Much of this site on a eukaryotic DUF4291 domain-containing protein is nonpolar or aromatic, but charged side chains lie among the greasy ones. A binder has to cover the nonpolar surface without cutting those charges off from water and leaving them unpaired. Here a 91-residue minibinder takes on that problem. All structures and binding effects below are computed predictions, not experimental results.

Target sequence: LSAEYDDEGVWVYQAYNEGIADWAVEHGTLGGPLFNTTRMTWIKPSFAWMLYRCGYSAKHGQERVLKLKLPHSEVASLLEACACTHGGGGSKGRVQWDPARCLYSSEGKGKSTEPRKMLRERAIQIGLSRELSERFARSILAVVDVSALARRV

Starting binder: MRKLSRRERRRRGLAMIYDLLFNPNKYIDRAERLLRQGKNPRSYGYIRIEGTDKVKRVGSAEPFNDRNMLKLIVKLLLKWAGKDVDEVTID

Computed backbone of the complex, before any changes:
Amino acid sequence: LSAEYDDEGVWVYQAYNEGIADWAVEHGTLGGPLFNTTRMTWIKPSFAWMLYRCGYSAKHGQERVLKLKLPHSEVASLLEACACTHGGGGSKGRVQWDPARCLYSSEGKGKSTEPRKMLRERAIQIGLSRELSERFARSILAVVDVSALARRV
Amino acid sequence: MRKLSRRERRRRGLAMIYDLLFNPNKYIDRAERLLRQGKNPRSYGYIRIEGTDKVKRVGSAEPFNDRNMLKLIVKLLLKWAGKDVDEVTID
């Protein structure tokens, strides 16, 4: 699995409900009246992992998938916060490497929502508590709606 | 060896950094494969941790594991971004 990035930043994925996604696409960032940072947010650089976690767009409140660009310095800042918060509940951030998943079902492309095959490789998730989630939202350089692509896999 | 432009060196640096972050098993597995093949991991930037079959990156004082890999990645990204590494607080 390769990261998608350029000289300005790296892309990560997150799933949202329709209202949050519509606002974000319109404004080119995260925010608006429906946006809520009181719960931990898990951002994911792997598209296949994102789809696994959102039930391939079938989970309530996770029907839309956004591709969000972060500056490299913000990625470093978020990861630093994760590295400095050990073992405690209420930590500002967490990093988790889980088994990666295939993008497509074993039957090829389809509309199945069944979990795809587990891979030997890892997929990273970066968990952001309130403070970090607010920073993340303010740091977004670009928003791309990939919901239609997510539904075709 | 040919001299690379500053832009190309920076792109290669990012590629290495994010490969570490997104594909950690690739690097762990590579070092362990070299040991099984009887090859010297030091030639590939690793050294054996005494008393184990595990390795670490050359120049690291700590074992090559998820936490220490994360610390390395943060330092590399901040350095790539032009920040003083000594100003970074990493456990």

Each mutant is made from, and compared with, the parent sequence, meaning the best design so far. Edits always refer to the binder.

## Mutant 1: A15P + Y18I

In binder helix 1, Ala15 grazes target Tyr5, while Tyr18 packs against target Tyr5, Val10 and His72 and hydrogen-bonds to that histidine. Should A15P + Y18I be adopted, the target is predicted to be held far more weakly. No reliable pose emerges. Proline may distort the helix and isoleucine cannot make the hydrogen bond, so either could be responsible.

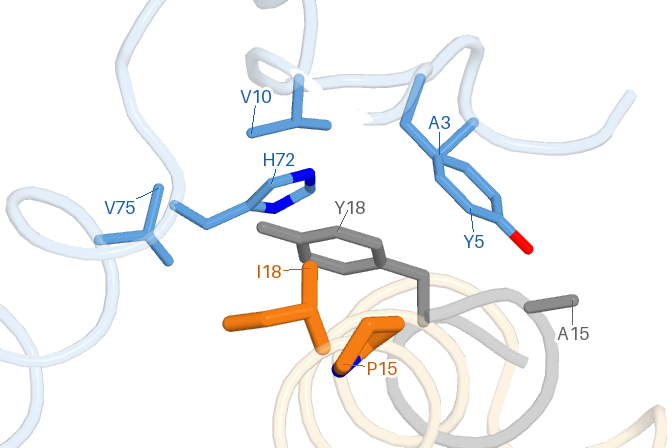
Y18I and A15P near target Tyr5, Val10 and His72, with old side chains gray, new ones orange and target residues blue. Each close-up shows one of several predicted models, with close polar atoms joined by dashes; only those that persist from model to model count as bonds in the text.

## Mutant 2: Y18S

Binder Tyr18, which bridges target Tyr5, Val10 and His72, becomes serine. The complex is likely much looser than the parent's. The model finds no convincing placement, suggesting that a hydroxyl is of little use without the ring that carries it and fills the space.

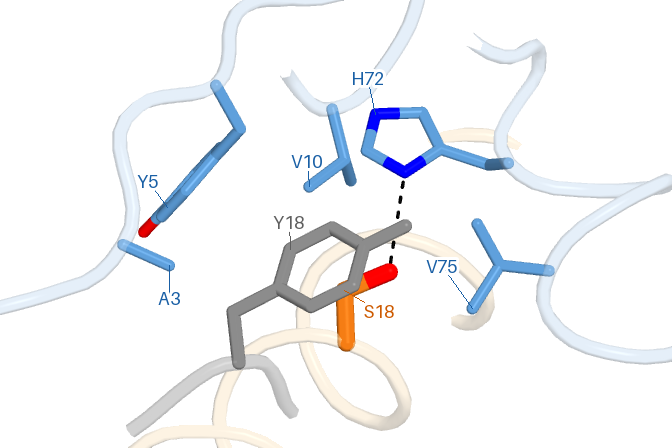
Y18S with target Tyr5, Val10 and His72.

## Mutant 3: L14A

One turn away, binder Leu14 rests against target Tyr5 and His72. L14A yields a far looser predicted binder. Its pose is uncertain, and alanine is probably too short to span these two rings.

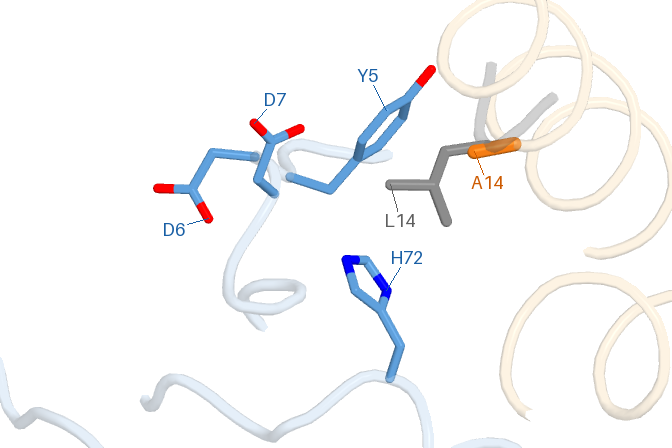
L14A with target Tyr5 and His72.

## Mutant 4: L14M + F22Y

Binder Leu14 touches target Tyr5 and His72, and Phe22, further along helix 1, covers target Ala3, Val10, Pro45 and Ile124. The modelled grip neither tightens nor loosens appreciably. Met14 keeps leucine's partners, while Tyr22 trades Val10 for target Leu1 and Ser2. These conservative replacements seem tolerable together, but are not adopted.

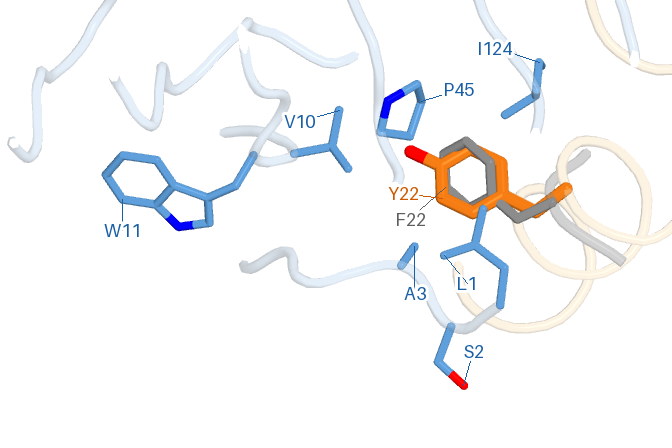
F22Y with target Leu1, Ser2, Ala3, Val10, Pro45 and Ile124.

## Mutant 5: V88M

Val88, in binder strand 3, only brushes target Glu80. All told, the V88M variant is expected to bind much like its parent. Methionine makes the same marginal contact, and valine stays.

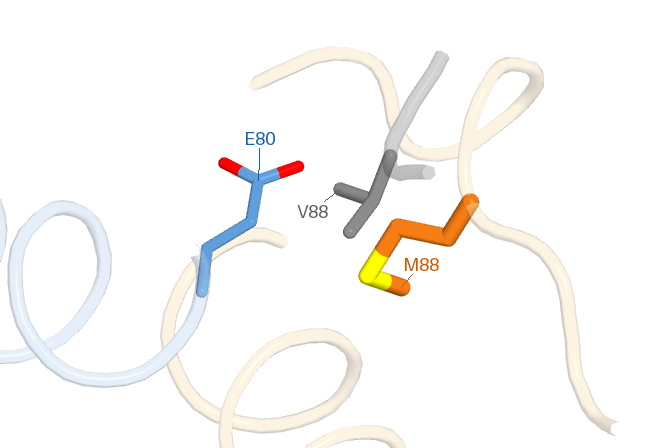
V88M with target Glu80.

## Mutant 6: R42P

Arg42 sits in a binder loop with no persistent target contact. Should R42P be adopted, the target would be held about equally tightly in the model. Proline also stays clear of the interface, and the parent sequence stands.

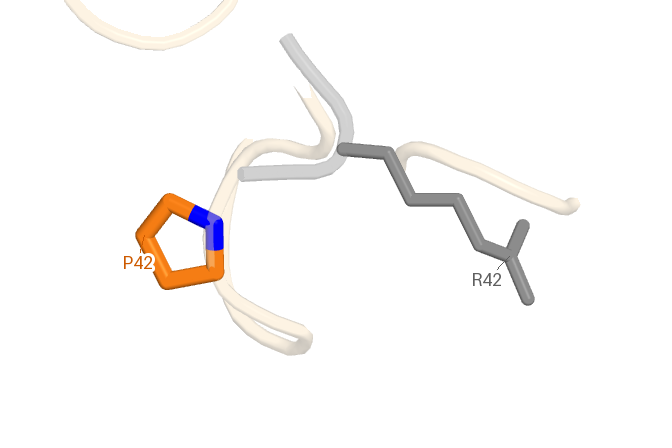
R42P, with the old binder overlaid on the new pose and no target residue close enough to draw.

## Mutant 7: A15Y + L21Y

Binder Ala15 lightly touches target Tyr5. Leu21 packs against target Leu79 and Ile124 and forms a backbone hydrogen bond with Trp97. The resulting complex is likely far looser than the parent's. No dependable pose is found. The added rings may crowd the face of helix 1, though their separate effects are unresolved.

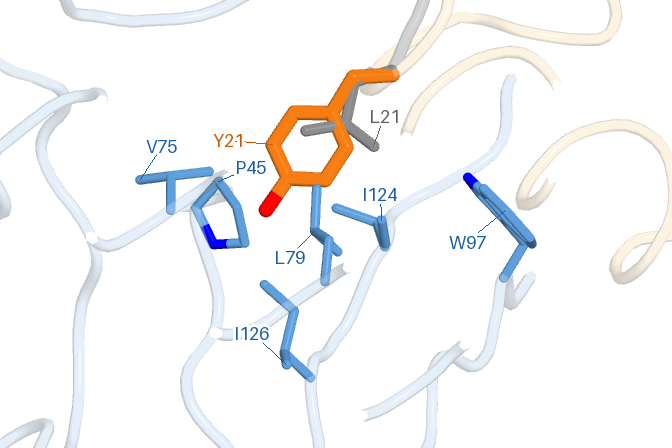
L21Y with target Leu79, Trp97 and Ile124.

## Mutant 8: A81I

Ala81, in binder helix 3, has no lasting contact with the target. A81I yields a tighter predicted binder. Isoleucine reaches target His72 and Ser73, apparently covering surface that alanine leaves open. This mutant becomes the parent sequence.

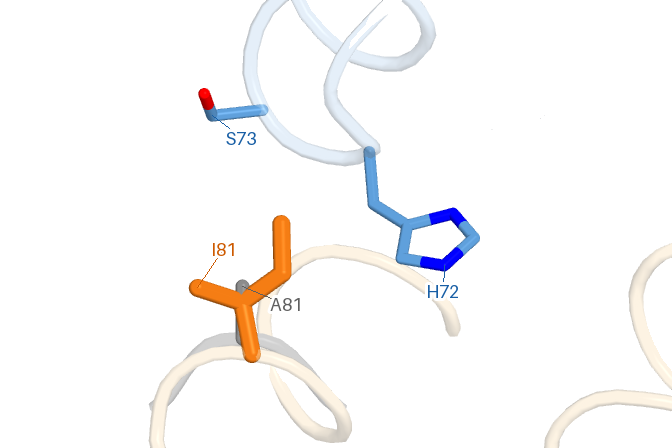
A81I with target His72 and Ser73.

## Mutant 9: W80Y

The neighboring binder residue, Trp80, lies against target His72. The computed grip of the W80Y variant loosens. Tyrosine hydrogen-bonds to target Asp7 but gives up the histidine, and an exposed hydrogen bond is probably poor payment for the broad indole contact. Trp80 stays.

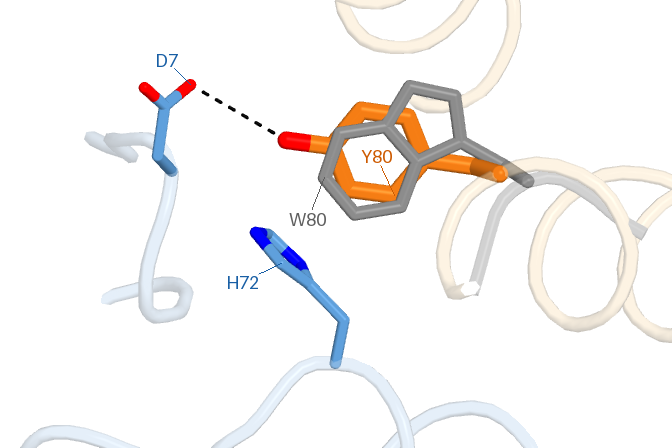
W80Y with target Asp7 and His72.

## Mutant 10: L14F

Binder Leu14, lodged against target Tyr5 and His72, becomes phenylalanine. All told, this variant is predicted to bind far more weakly. Phe14 keeps only His72, and a new salt bridge from binder Arg10 to target Asp7 does not rescue it. Since methionine seems to fit, the rigid ring's shape is the likely trouble.

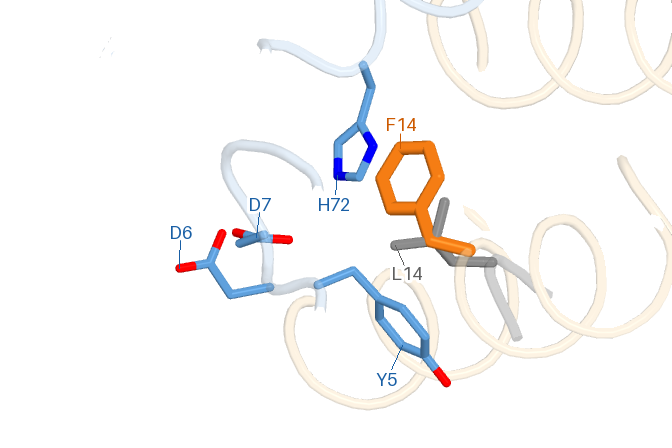
L14F with target Tyr5 and His72.

## Mutant 11: Y18S + R67L + L70M

Binder Tyr18 now touches target Val75 as well as Tyr5, Val10 and His72. In helix 3, Arg67 contacts target Ala83 and hydrogen-bonds to its backbone, and Leu70 meets Ala83 and Val95. Should these edits be adopted, the target is expected to be held much more weakly.

The pose changes. Ser18 still hydrogen-bonds to His72 but loses Tyr5 and Val75, Leu67 disengages, and Met70 moves to target Trp97. Given mutant 2, Y18S may be enough to explain the decline.

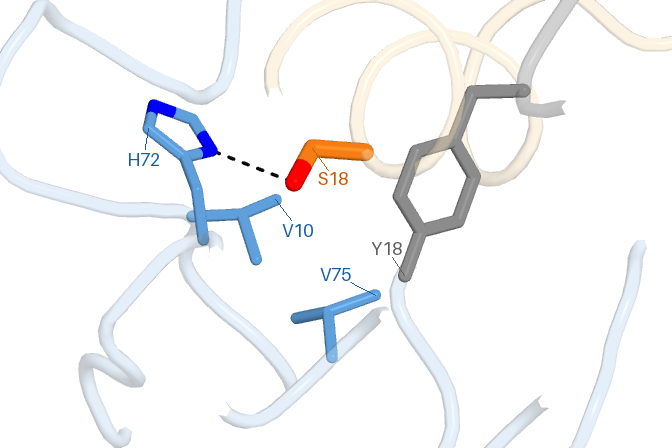
Y18S with target Val10, His72 and Val75, the old binder overlaid on the new pose.

## Mutant 12: R11Y

Arg11, in binder helix 1, makes glancing contact with target Asp7. The R11Y complex is likely about as tight as the parent's. Tyrosine leans on target Tyr5 instead, perhaps exchanging one modest contact for another, and is not kept.

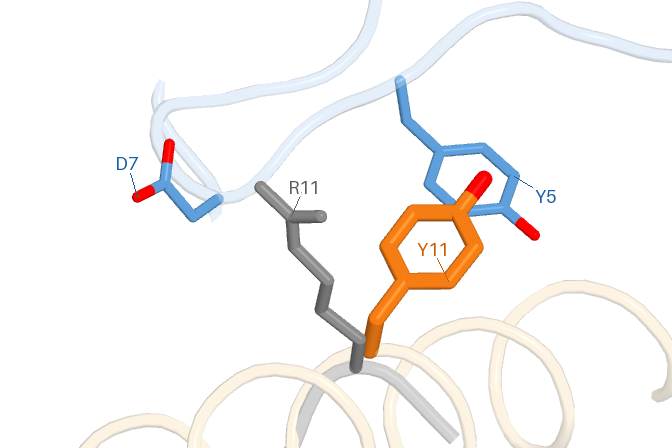
R11Y with target Tyr5 and Asp7.

## Mutant 13: L21W + L77Y

Binder Leu21 sits against target Leu79 and Ile124, and Leu77, in helix 3, against target Val75 and Ala76. L21W + L77Y yields a looser binder in the prediction. Yet Trp21 adds target Val75 and Ile126, and Tyr77 adds Leu79 and a hydrogen bond to His72. These gains do not explain the result, although crowding is plausible, since binder Tyr18 loses Val75.

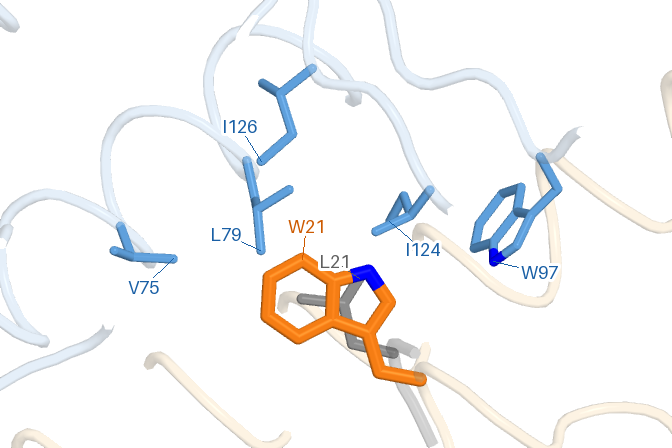
L21W with target Val75, Leu79, Trp97, Ile124 and Ile126.

## Mutant 14: N25D + L35K

In binder helix 2, Asn25 lies against target Arg122, while Leu35 makes no steady target contact. The modelled grip tightens. Asp25 forms a salt bridge with Arg122 and hydrogen-bonds to its backbone, and binder Asp66 now pairs with the same arginine. Lys35 remains off the interface. Charge pairing is the likely reason, but neither edit is tested alone. Both enter the parent sequence.

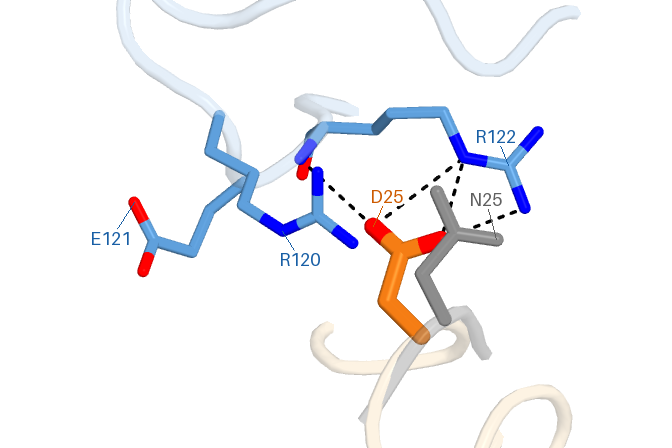
N25D with target Arg120, Glu121 and Arg122.

## Mutant 15: L14Q

Binder Leu14, against target Tyr5 and His72, becomes polar. All told, the L14Q variant is predicted to bind about as well as its parent. Glutamine keeps Tyr5 and hydrogen-bonds to His72 and the backbone of target Asp6. Moderate length and flexibility seem to matter more here than greasiness. Leucine is retained.

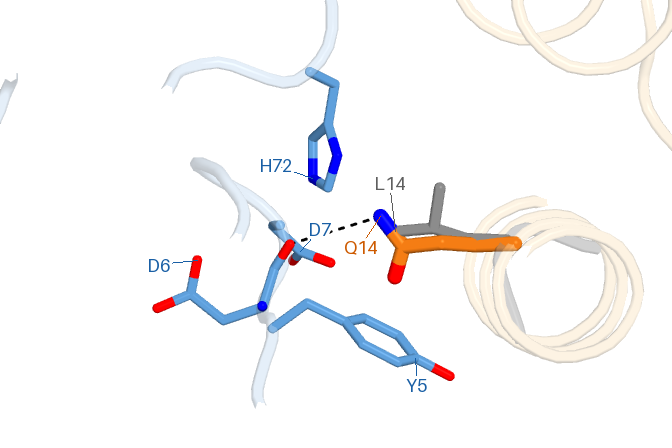
L14Q with target Tyr5, Asp6 and His72.

## Mutant 16: L21Y

Binder Leu21, which contacts target Leu79, Ile124 and Trp97, is now changed alone. Should L21Y be adopted, the target is expected to be held more weakly. Tyrosine gains target Pro45 and Ile126, but the backbone hydrogen bond to Trp97 disappears. Together with mutants 7 and 13, this suggests that the pocket suits leucine better than a large ring.

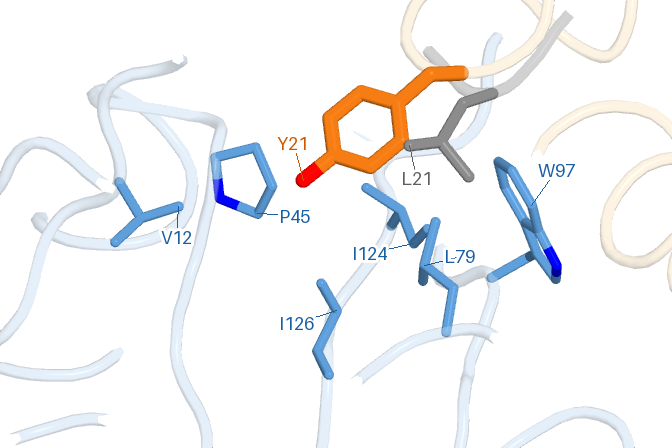
L21Y with target Pro45, Leu79, Trp97, Ile124 and Ile126.

## Mutant 17: M16A + D66E + R67E

Binder Asp66, in helix 3, touches target Trp97 and pairs with Arg122. Neither Met16 nor Arg67 steadily contacts the target in this parent. The new complex is likely tighter. Glu66 keeps the same partners, Ala16 and Glu67 stay out of contact, and binder Leu70 shifts from target Leu79 to Trp97. Glutamate's longer reach or the added negative charge may help, but the contacts single out no cause. All three edits are carried forward.

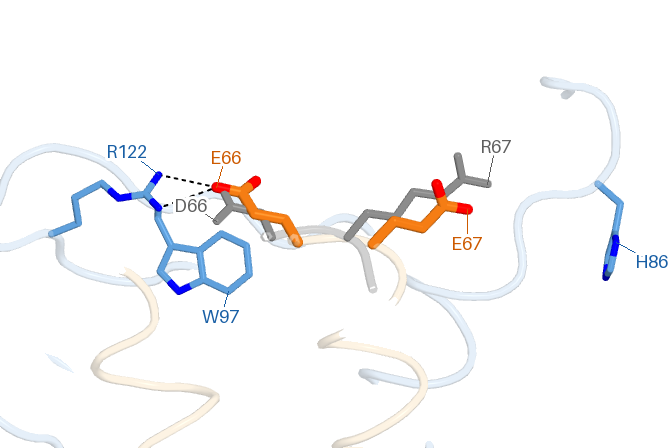
D66E and R67E with target His86, Trp97 and Arg122.

## Mutant 18: K56T + V88I

Lys56 and Val88, in binder strands 2 and 3, have no stable target contacts. K56T + V88I yields a binder computed to be roughly equivalent to the parent. Neither new residue engages the target. Elsewhere, binder Leu70 repacks and Glu66 loses its salt bridge, with little net effect. The parent sequence stands.

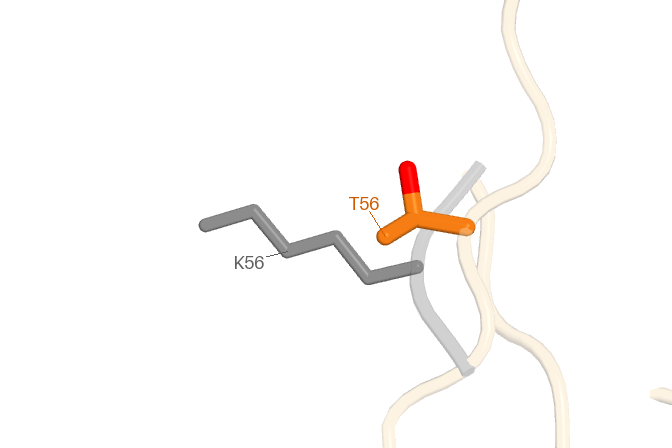
K56T, with no target residue close enough to draw.

## What this target wants

The best design is mutant 17, which carries M16A + N25D + L35K + D66E + R67E + A81I. It has a confidently modelled interface and is predicted to bind far better than the starting binder.

Final binder: MRKLSRRERRRRGLAAIYDLLFNPDKYIDRAERLKRQGKNPRSYGYIRIEGTDKVKRVGSAEPFNEENMLKLIVKLLLKWIGKDVDEVTID

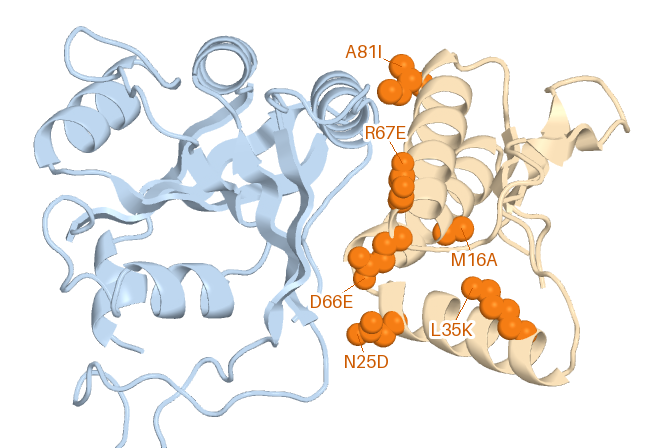
The final complex, with the target pale blue, the binder pale orange and the changed side chains as orange spheres.

The predictions favor surrounding target His72 with a medium-length, nonaromatic side chain at binder position 14, tyrosine at 18, tryptophan at 80 and isoleucine at 81. Binder Leu21 and Phe22 cover the nonpolar patch around target Ile124, while Leu70, Val74, Leu77 and Leu78 extend the greasy contact along helix 3. At the rim, the favored design pairs charges: binder Asp25 and Glu66 with target Arg122, and binder Arg7 and Arg11 with target Asp7.

The predictions argue against shrinking binder positions 14, 18 or 80 to the smaller residues tried, and against large rings at 14 or 21. They favor filling open space and pairing exposed charges over adding bulk where the fit already appears snug.